# Antibody replacements against an AsnC family regulator

The target is an AsnC family transcriptional regulator from Alphaproteobacteria, possibly just one domain of it: MLKIDETDMRILRAMQADGSKTVTEIAEQVGISQSPCSRRIIQLQEAGIIRGKTVDLDRRRLGFNALVVARVKLNKHDRAGLEAFRRAIRAIPEIQYAVLLLGSFDYHLHIVVRDIDHYHALVQDKLVSLPGVQEMESSVVLDVVKKTTALPI

The starting antibody Fv, with VH and VL each numbered sequentially, is: VH: QVQLVESGPEMRKPGESLKISCKTSGYKFTMFRLAWVRQLPGKGLQWMGIIKPNKGETRYHPSVQGHVTMSTDSSLTTAYLQWSSLKASDTGIYYCARPFILFKGMYTLYSWGQGTLVTVSS VL: DIQLTQSPDSLAVSLGERATINCKSSQSLYSSSNRTDLLAWYQHKSGQPPKLLFFWVKFRASGVSDRFSGSGSGTDFTLTIDNLQAEDVALYYCQHAGSSPSNFGQGTKLEIK

The predicted pose of the binder on its target:
């Protein structure tokens, strides 16, 4: 099931635009009946193209008032040390996004916290203790101009 | 909890030497810079300089360059401010302070010691 | 290096009123790499160490009352204290926190009228 036709693409566009739509609503929007729409969605899920659903929460209303971008430089590591760092990153719920980069820093992290005091504590208690951390630079996010999970399909 | 505990009050005569200390706890000493800030009688706060432990990356305000020395001992997690020859004009309160966390190009002083009173008079 | 001049040098304001303290820098405090002005405000009460109020002009430090606000850009900055309380009696300082030397303003003494 590697081929995605135009009807599948219309379903995916509808679901990305509003994840709360029922199968009935998606089918109406796409112009097919419910049963074929449901089967296509199941097939997209089984193929791993639809990876899941989640909710988009308002962080400020939930008391998460600061976003921080951190850049981390590691010492030279063997493979075991790099895996230890990766495991440690995955265990920190405040880290929402972590990518390995080419360049002067090894990792780029997106971190959500309640306030800057929370971030200060997170750094002292967890981040500077991460395996192999040589340097860390942080930047407070002043404004989120755009944030989307939508693919441009 | 981050703590910066400074040494006690000092009385000296002009020309004498002095070394005051700032003992830190509650954080990884070598990852952060420390600043010294003073308040002279009838004056406001004056930034004196900043030091990074181990490498000795030290920057002094021009008004104290050559007059004071900043140093650290990482095994004791302690920063020092030292005069080889005090002047009466050195009388004042001396604070150590840690800059707000690892933000590039930012020397905002978030954690402060309680201050050390230094009195220099004949 | 960058010099900071505060105005006024001293200020007396009635309880419940608004106090305004200005800070002017000899050069722009804007940092293109941080995309913000690197100006901090401190409160200094007698017998206590200084207390950080704001960093990056308007970002409130922990434990600072919402009666305080910071504003401004470039070379002109303002600390505002609404609904003045007796505990607000202190010296107030701005600081250029972006480079060495990280000079303070000369300070503003705030008193209750």
């Amino acid at each position: 099931m590697l081929k995605i036709d135009e009807t599948d693409m219309r379903i995916l566009r509808a679901m990305q635009a509003d994840g709360s739509k029922t199968v009935t609503e998606i089918a109406e929007q796409v112009g097919i009946s419910q049963s074929p729409c449901s089967r296509r969605i199941i097939q997209l899920q089984e193929a791993g193209i639809i990876r899941g659903k989640t909710v988009d929460l308002d962080r400020r209303r939930l008391g998460f008032n600061a976003l921080v971008v951190a850049r981390v430089k590691l010492n030279k590591h063997d493979r075991a040390g790099l895996e230890a760092f990766r495991r440690a990153i995955r265990a920190i719920p405040e880290i929402q996004y972590a990518v390995l980069l080419l360049g002067s820093f090894d990792y780029h992290l997106h971190i959500v916290v309640r306030d800057i005091d929370h971030y200060h504590a997170l750094v002292q208690d967890k981040l500077v203790s991460l395996p192999g951390v040589q340097e860390m630079e942080s930047s407070v996010v002043l404004d989120v101009v755009k944030k989307t999970t939508a693919l441009p399909i | 909890q981050v703590q910066l505990v400074e040494s006690g009050p000092e009385m000296r005569k002009p020309g004498e030497s002095l070394k005051i200390s700032c003992k830190t706890s509650g954080y990884k000493f070598t990852m952060f810079r420390l600043a010294w800030v003073r308040q002279l009688p009838g004056k406001g706060l004056q930034w004196m300089g900043i030091i990074k432990p181990n490498k000795g990356e030290t920057r002094y305000h021009p008004s104290v360059q050559g007059h004071v020395t900043m140093s650290t001992d990482s095994s004791l997690t302690t920063a020092y401010l030292q005069w080889s020859s005090l002047k009466a004009s050195d009388t004042g309160i001396y604070y150590c302070a840690r800059p707000f966390i690892l933000f590039k190009g930012m020397y905002t002083l978030y954690s402060w010691g309680q201050g050390t009173l230094v009195t220099v008079s004949s | 290096d960058i010099q900071l001049t505060q105005s006024p040098d001293s200020l007396a304001v009635s309880l419940g009123e608004r106090a305004t303290i200005n800070c002017k820098s000899s050069q722009s405090l804007y940092s293109s790499s941080n995309r913000t002005d690197l100006l901090a405000w401190y409160q200094h009460k007698s017998g206590q160490p200084p207390k950080l109020l704001f960093f990056w002009v308007k970002f409130r430090a922990s434990g600072v009352s919402d009666r305080f606000s910071g504003s401004g850009s470039g070379t002109d900055f303002t600390l505002t204290i609404d609904n003045l309380q007796a505990e607000d009696v202190a010296l107030y300082y701005c600081q250029h926190a972006g480079s060495s030397p990280s000079n303070f303003g000369q300070g503003t003494k705030l008193e209750i009228k």

All structures and outcomes here come from computation, not experiment.

## Is VL phenylalanine 55 to tyrosine a good or bad idea for binding?

Neither, really: predicted binding holds steady. Both rings rest against the target's Ile116 from this framework position, so the added hydroxyl seems tolerated. VH Lys52 also gains a salt bridge to target Glu135, but the starting design remains the reference.

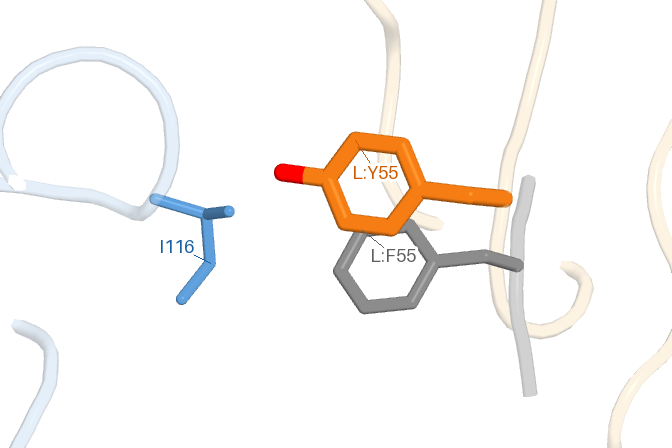
VL phenylalanine 55 to tyrosine beside Ile116, with the old side chain gray, the new one orange and target residues blue. The close-ups each come from a single predicted structure, whose polar contacts are dashed; the text counts only contacts that most of the models share.

## Does VL serine 62 to glycine make the antibody a weaker binder?

No, predicted binding is about the same. In CDR-L2, serine packs against the target's Asp117 and hydrogen-bonds to it. Glycine loses the packing but bonds through its backbone, which may compensate. The reference stays.

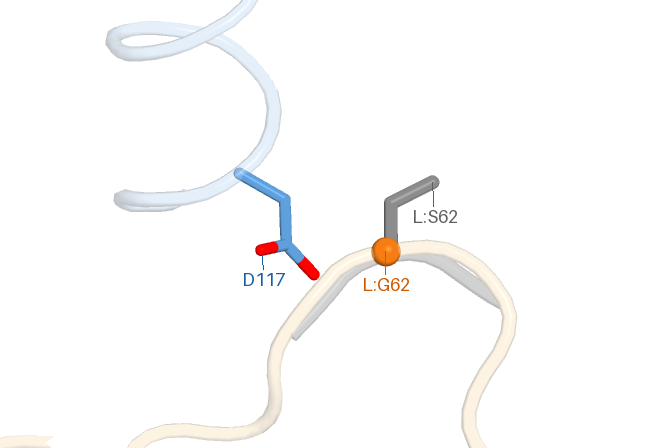
VL serine 62 to glycine near target Asp117, with the old binder overlaid on the new pose.

## Will VL alanine 61 to serine let the binder engage more strongly?

No, about as strongly in the model. Alanine has no steady contact, and serine only grazes the target's Asp117. Neighbouring VL Ser62 gains a backbone hydrogen bond to that aspartate, but the replacement is not kept.

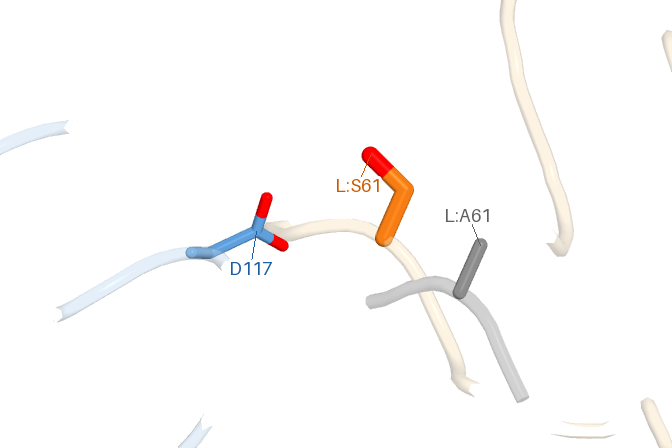
VL alanine 61 to serine near target Asp117.

## Are VH methionine 31 to asparagine, isoleucine 101 to proline and leucine 102 to tyrosine a good or bad idea?

A bad idea: predicted binding drops, and the reference stands. The original side chains lie against the target's Val128, His120 and Met136, respectively, and VH Leu102 also makes a backbone-to-backbone hydrogen bond with target Ser138. Disturbing these nonpolar contacts may be costly, but the candidate has no reliable pose and no single replacement can be blamed.

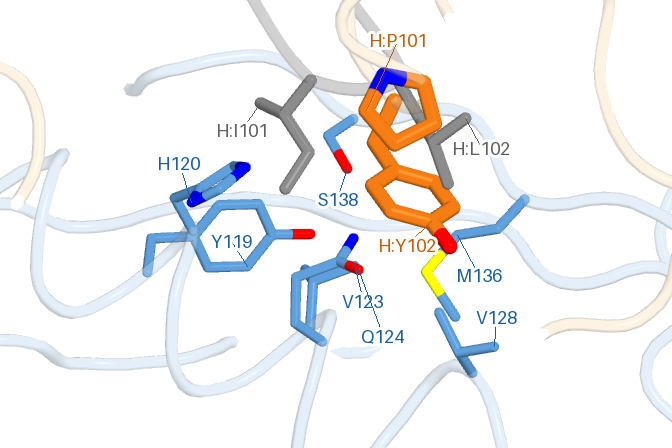
VH leucine 102 to tyrosine and isoleucine 101 to proline, with target residues including His120, Met136 and Ser138.

## Do VH lysine 28 to valine, VL phenylalanine 55 to methionine and VL tryptophan 56 to isoleucine weaken the binder?

Yes, it is predicted to be weaker, so none is kept. In the reference, the lysine leans on the target's Val128, the phenylalanine on Ile116, and the tryptophan on Val140 and Leu142. Losing two broad aromatic faces could matter, though the new pose is too uncertain to tell.

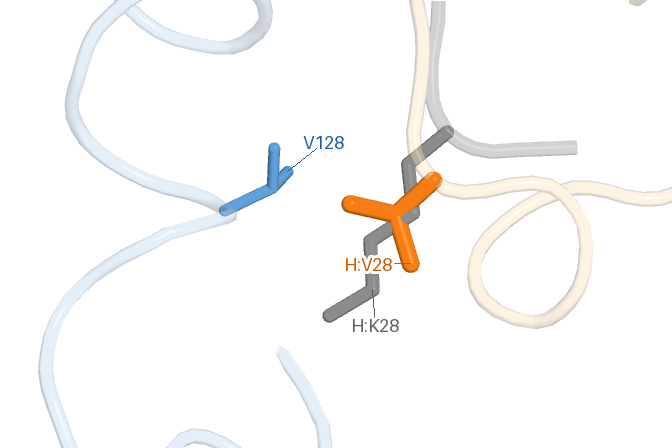
VH lysine 28 to valine near target Val128.

## Will VH arginine 98 to tryptophan, VH phenylalanine 103 to threonine and VL serine 62 to threonine strengthen engagement?

No, the model expects weaker engagement, and the candidate is dropped. VH Arg98 normally hydrogen-bonds to the target's His120 and Gln124, VH Phe103 covers Tyr119 and Ser138 through Val140, and VL Ser62 bonds to Asp117. The new contacts are unresolved, but tryptophan offers fewer hydrogen-bond donors than arginine, and threonine far less surface than phenylalanine.

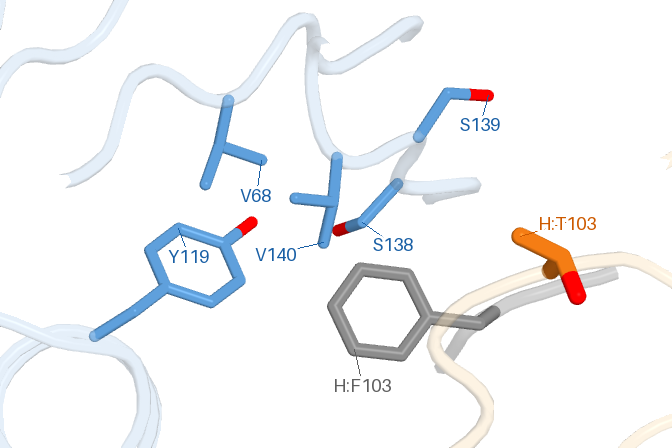
VH phenylalanine 103 to threonine, with target Val68, Tyr119, Ser138, Ser139 and Val140.

## Is VL tryptophan 56 to alanine a good or bad idea?

A bad idea, as computed binding falls, and the tryptophan stays. Although the candidate cannot be placed with confidence, this lone replacement shows that the position matters to the prediction. A methyl group probably cannot cover the target's Val140 and Leu142 as the large ring does.

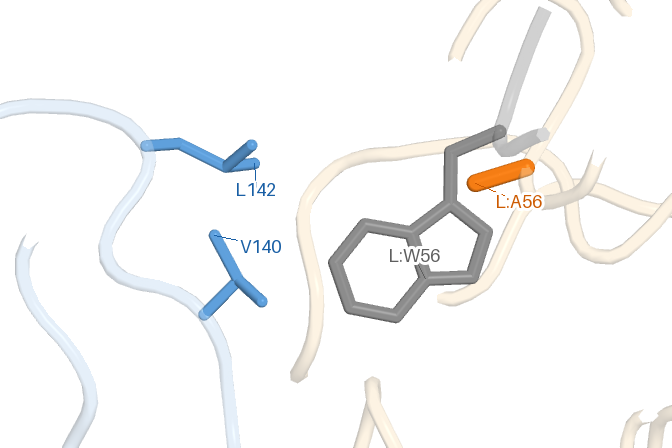
VL tryptophan 56 to alanine beside target Val140 and Leu142.

## Do VH tyrosine 27 to alanine, VH leucine 102 to phenylalanine and VL phenylalanine 59 to glycine weaken the binder?

No, predicted binding is essentially unchanged, as is the reference. Beforehand, the tyrosine brushes the target's Gln124, the leucine meets Met136 and Ser138, and the phenylalanine sits against Leu142. Gains and losses might cancel, but without a dependable pose the contacts cannot explain the result.

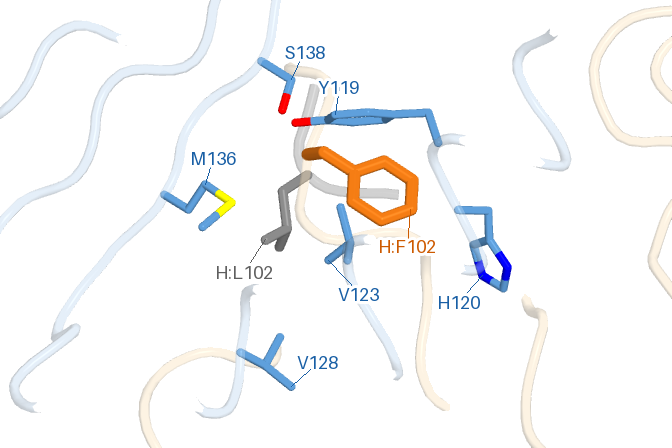
VH leucine 102 to phenylalanine, with target residues including Val123, Val128, Met136 and Ser138.

## Will VH phenylalanine 100 to leucine, VH leucine 102 to tyrosine and VL tryptophan 56 to asparagine strengthen engagement?

No, engagement is predicted to weaken, so the reference holds. The outgoing side chains touch the target's Ile116, Met136, and Val140 with Leu142, respectively. No trustworthy pose emerges. Since removing the VL 56 ring hurts on its own, the small, polar asparagine is a plausible contributor.

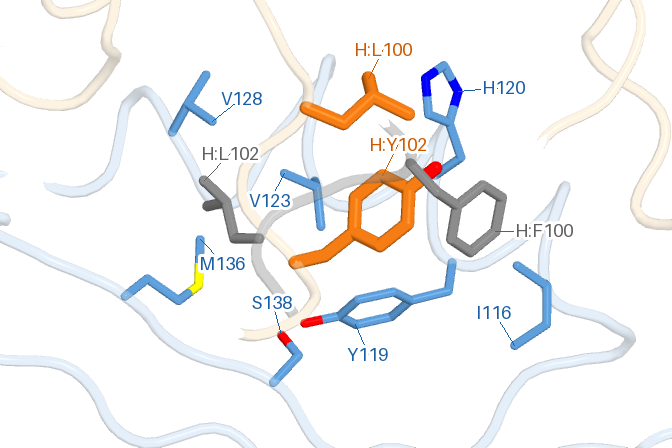
VH leucine 102 to tyrosine and phenylalanine 100 to leucine, with target residues including Ile116, Tyr119 and Met136.

## Are VH leucine 102 to phenylalanine, VH methionine 106 to aspartate and VL proline 101 to isoleucine a good or bad idea?

A good idea: predicted affinity rises, and this candidate becomes the reference. In CDR-H3, VH Phe102 keeps leucine's contact with the target's Met136 and its backbone bond to Ser138, while also reaching Val123 and Val128. The larger ring seems to suit this nonpolar patch between helix and strand. The other positions have no steady target contact before or after, but the credit belongs to the trio.

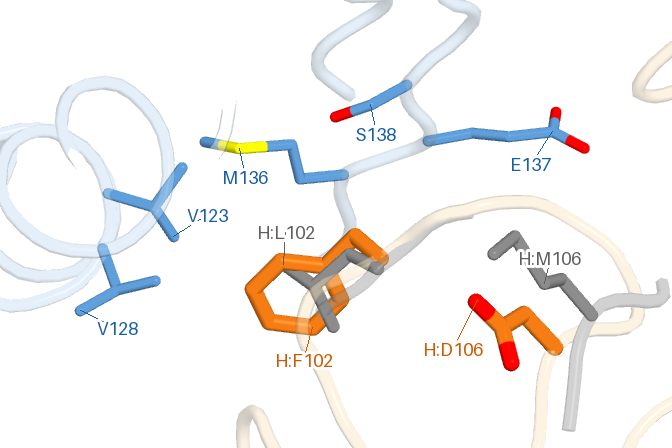
VH leucine 102 to phenylalanine and methionine 106 to aspartate, with target Val123, Val128, Met136, Glu137 and Ser138.

## Do VH lysine 28 to proline, VH lysine 104 to tryptophan and VL phenylalanine 55 to tyrosine weaken the binder?

Yes, it is predicted to be much weaker, and none carries forward. In the current reference, VH Lys28 hydrogen-bonds to the backbone of target Val133, VH Lys104 lies against Glu137, and VL Phe55 against Ile116. The new pose is uncertain. Because the tyrosine alone was neutral earlier, suspicion falls on the lysine replacements: proline cannot donate a hydrogen bond, and tryptophan removes a positive charge beside an acidic residue.

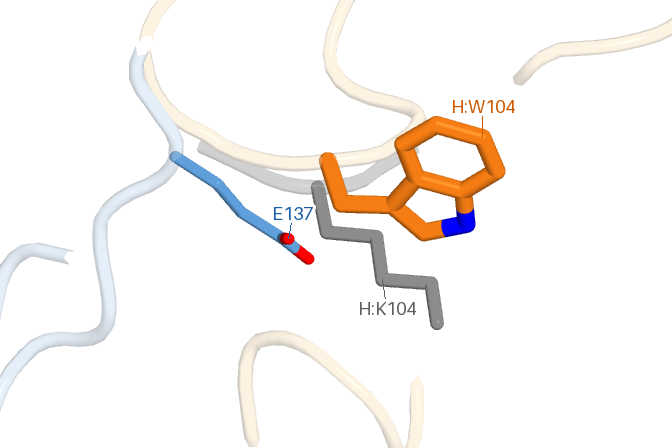
VH lysine 104 to tryptophan near target Glu137.

## Will VH phenylalanine 32 to tyrosine let the binder engage more strongly?

Yes, more strongly in the model, making this the new reference. In CDR-H1, phenylalanine packs against the target's Val128, whereas tyrosine only skims Val123 and Gln124. A hydroxyl may suit the polar surroundings of the glutamine, but such light contacts do not explain the gain.

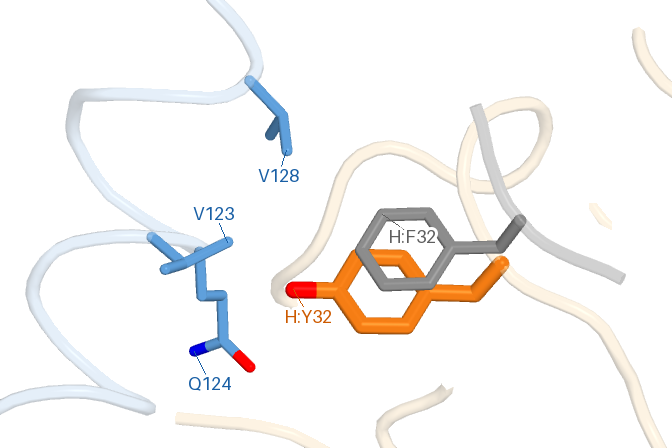
VH phenylalanine 32 to tyrosine near target Val123, Gln124 and Val128.

## Are VH glycine 26 to arginine, proline 99 to threonine and isoleucine 101 to proline a good or bad idea?

A good idea: computed affinity rises, and all three enter the reference. Where glycine only grazes the target's Gln124, arginine hydrogen-bonds to it through its backbone, while VL Ser62 loses a backbone bond to Asp117. VH positions 99 and 101 have no steady contact in either design. Moving the proline might reshape CDR-H3 favorably, but the effects cannot be separated.

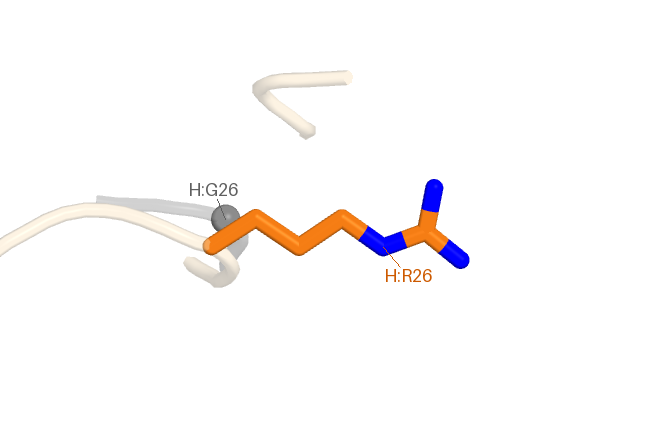
VH glycine 26 to arginine, with no target residue near enough to draw.

## Do VH phenylalanine 102 to asparagine, VH tyrosine 110 to histidine and VL serine 62 to histidine weaken the binder?

Yes, predicted binding is far weaker, so the reference is retained. VH Asn102 hydrogen-bonds to the target's Tyr119 and Ser138 and still touches Met136, but gives up Val123 and Val128. VH His110 barely reaches target His120, against which tyrosine packs, and VH Arg26 loses its bond to Gln124. VL His62 gains a bond and packing with Asp117, and VH Met31 and VL Phe55 add contacts too. These gains apparently cannot make up for the losses, notably the aromatic packing.

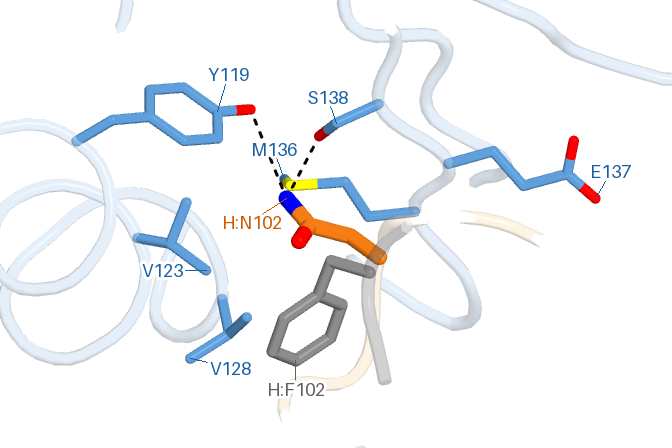
VH phenylalanine 102 to asparagine, with target residues including Tyr119, Val123, Val128 and Ser138.

## Will VH methionine 31 to valine, phenylalanine 100 to tyrosine and phenylalanine 103 to tyrosine strengthen engagement?

No, modelled engagement is much weaker, and the candidate is set aside. The shorter valine scarcely reaches the target's Val128. VH Tyr100 keeps target His120 and Val123 but loses Tyr119, while VH Tyr103 trades Val140 for packing and a hydrogen bond with His120. VH Lys28 and Phe102 each lose a hydrogen bond as well. The hydroxyls may displace closely fitted rings, though neither is tested alone.

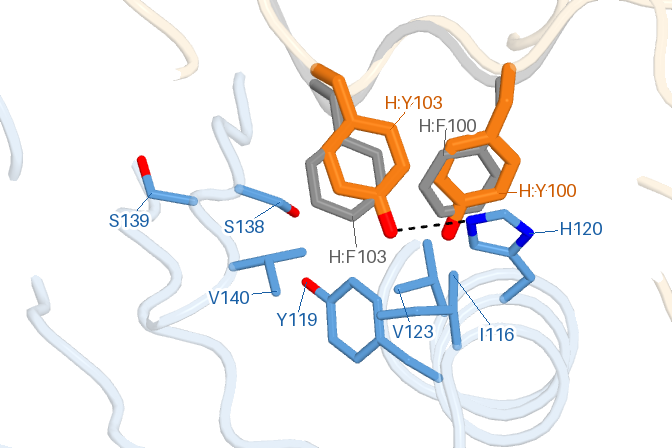
VH phenylalanines 100 and 103 to tyrosine, with target residues including Tyr119, His120, Val123 and Val140.

## Are VH tyrosine 27 to arginine, VH tyrosine 32 to glycine and VL phenylalanine 55 to isoleucine a good or bad idea?

A bad idea: predicted binding drops sharply, and the reference stays. There, both tyrosines pack against the target's Gln124, and the phenylalanine against Ile116. Removing three rings may strip away support at both spots, although the candidate has no reliable pose to confirm it.

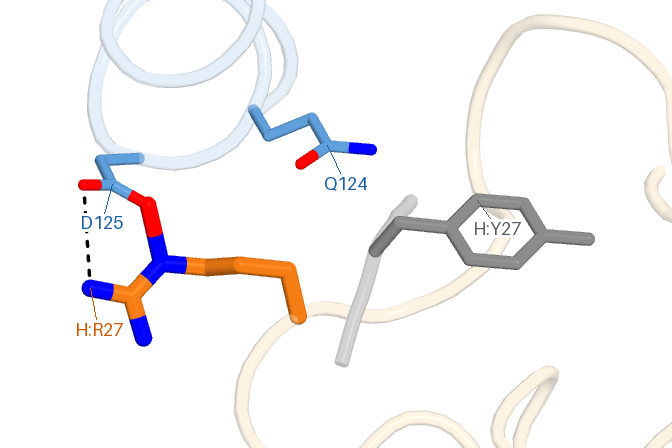
VH tyrosine 27 to arginine near target Gln124 and Asp125.

## Which design comes out ahead, and what does the target want?

The best design carries VH Arg26, Tyr32, Thr99, Pro101, Phe102 and Asp106, plus VL Ile101. It is predicted to bind far better than the start, with moderate confidence in its interface.

Its sequence is: VH: QVQLVESGPEMRKPGESLKISCKTSRYKFTMYRLAWVRQLPGKGLQWMGIIKPNKGETRYHPSVQGHVTMSTDSSLTTAYLQWSSLKASDTGIYYCARTFPFFKGDYTLYSWGQGTLVTVSS VL: DIQLTQSPDSLAVSLGERATINCKSSQSLYSSSNRTDLLAWYQHKSGQPPKLLFFWVKFRASGVSDRFSGSGSGTDFTLTIDNLQAEDVALYYCQHAGSSISNFGQGTKLEIK

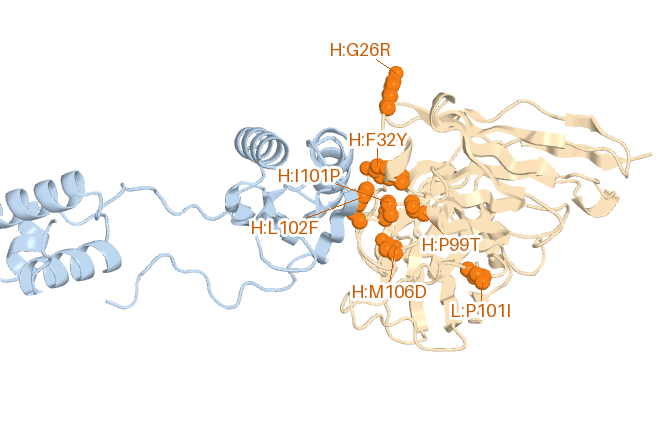
The final complex, with the target pale blue, the binder pale orange and side chains that differ from the start as orange spheres.

The predictions favor aromatic cover across the target's helix and neighbouring strand. VH Phe102 spans Val123, Val128 and Met136 while pairing its backbone with Ser138. VH Phe100 covers Tyr119, His120 and Val123, and VH Phe103 covers Tyr119, Ser138 and Val140. VL Trp56 supplies a large ring at Val140, VL Phe55 and Phe59 meet Ile116, and VH Tyr110 meets His120.

Around the target's Gln124, the model favors tyrosines at VH 27 and 32 and hydrogen bonds from VH Arg98 and the backbone of VH Arg26. Long side chains complete the interface: VH Lys28 and Met31 at Val128, VH Lys104 at Glu137, and VL Arg35 at Leu142.

The predictions argue against shrinking VL Trp56 and, less directly because those replacements come in groups, against making the CDR-H3 phenylalanines smaller or more polar, or replacing the contacting lysines. Extra hydrogen bonds to the target's Asp117 bring no evident benefit.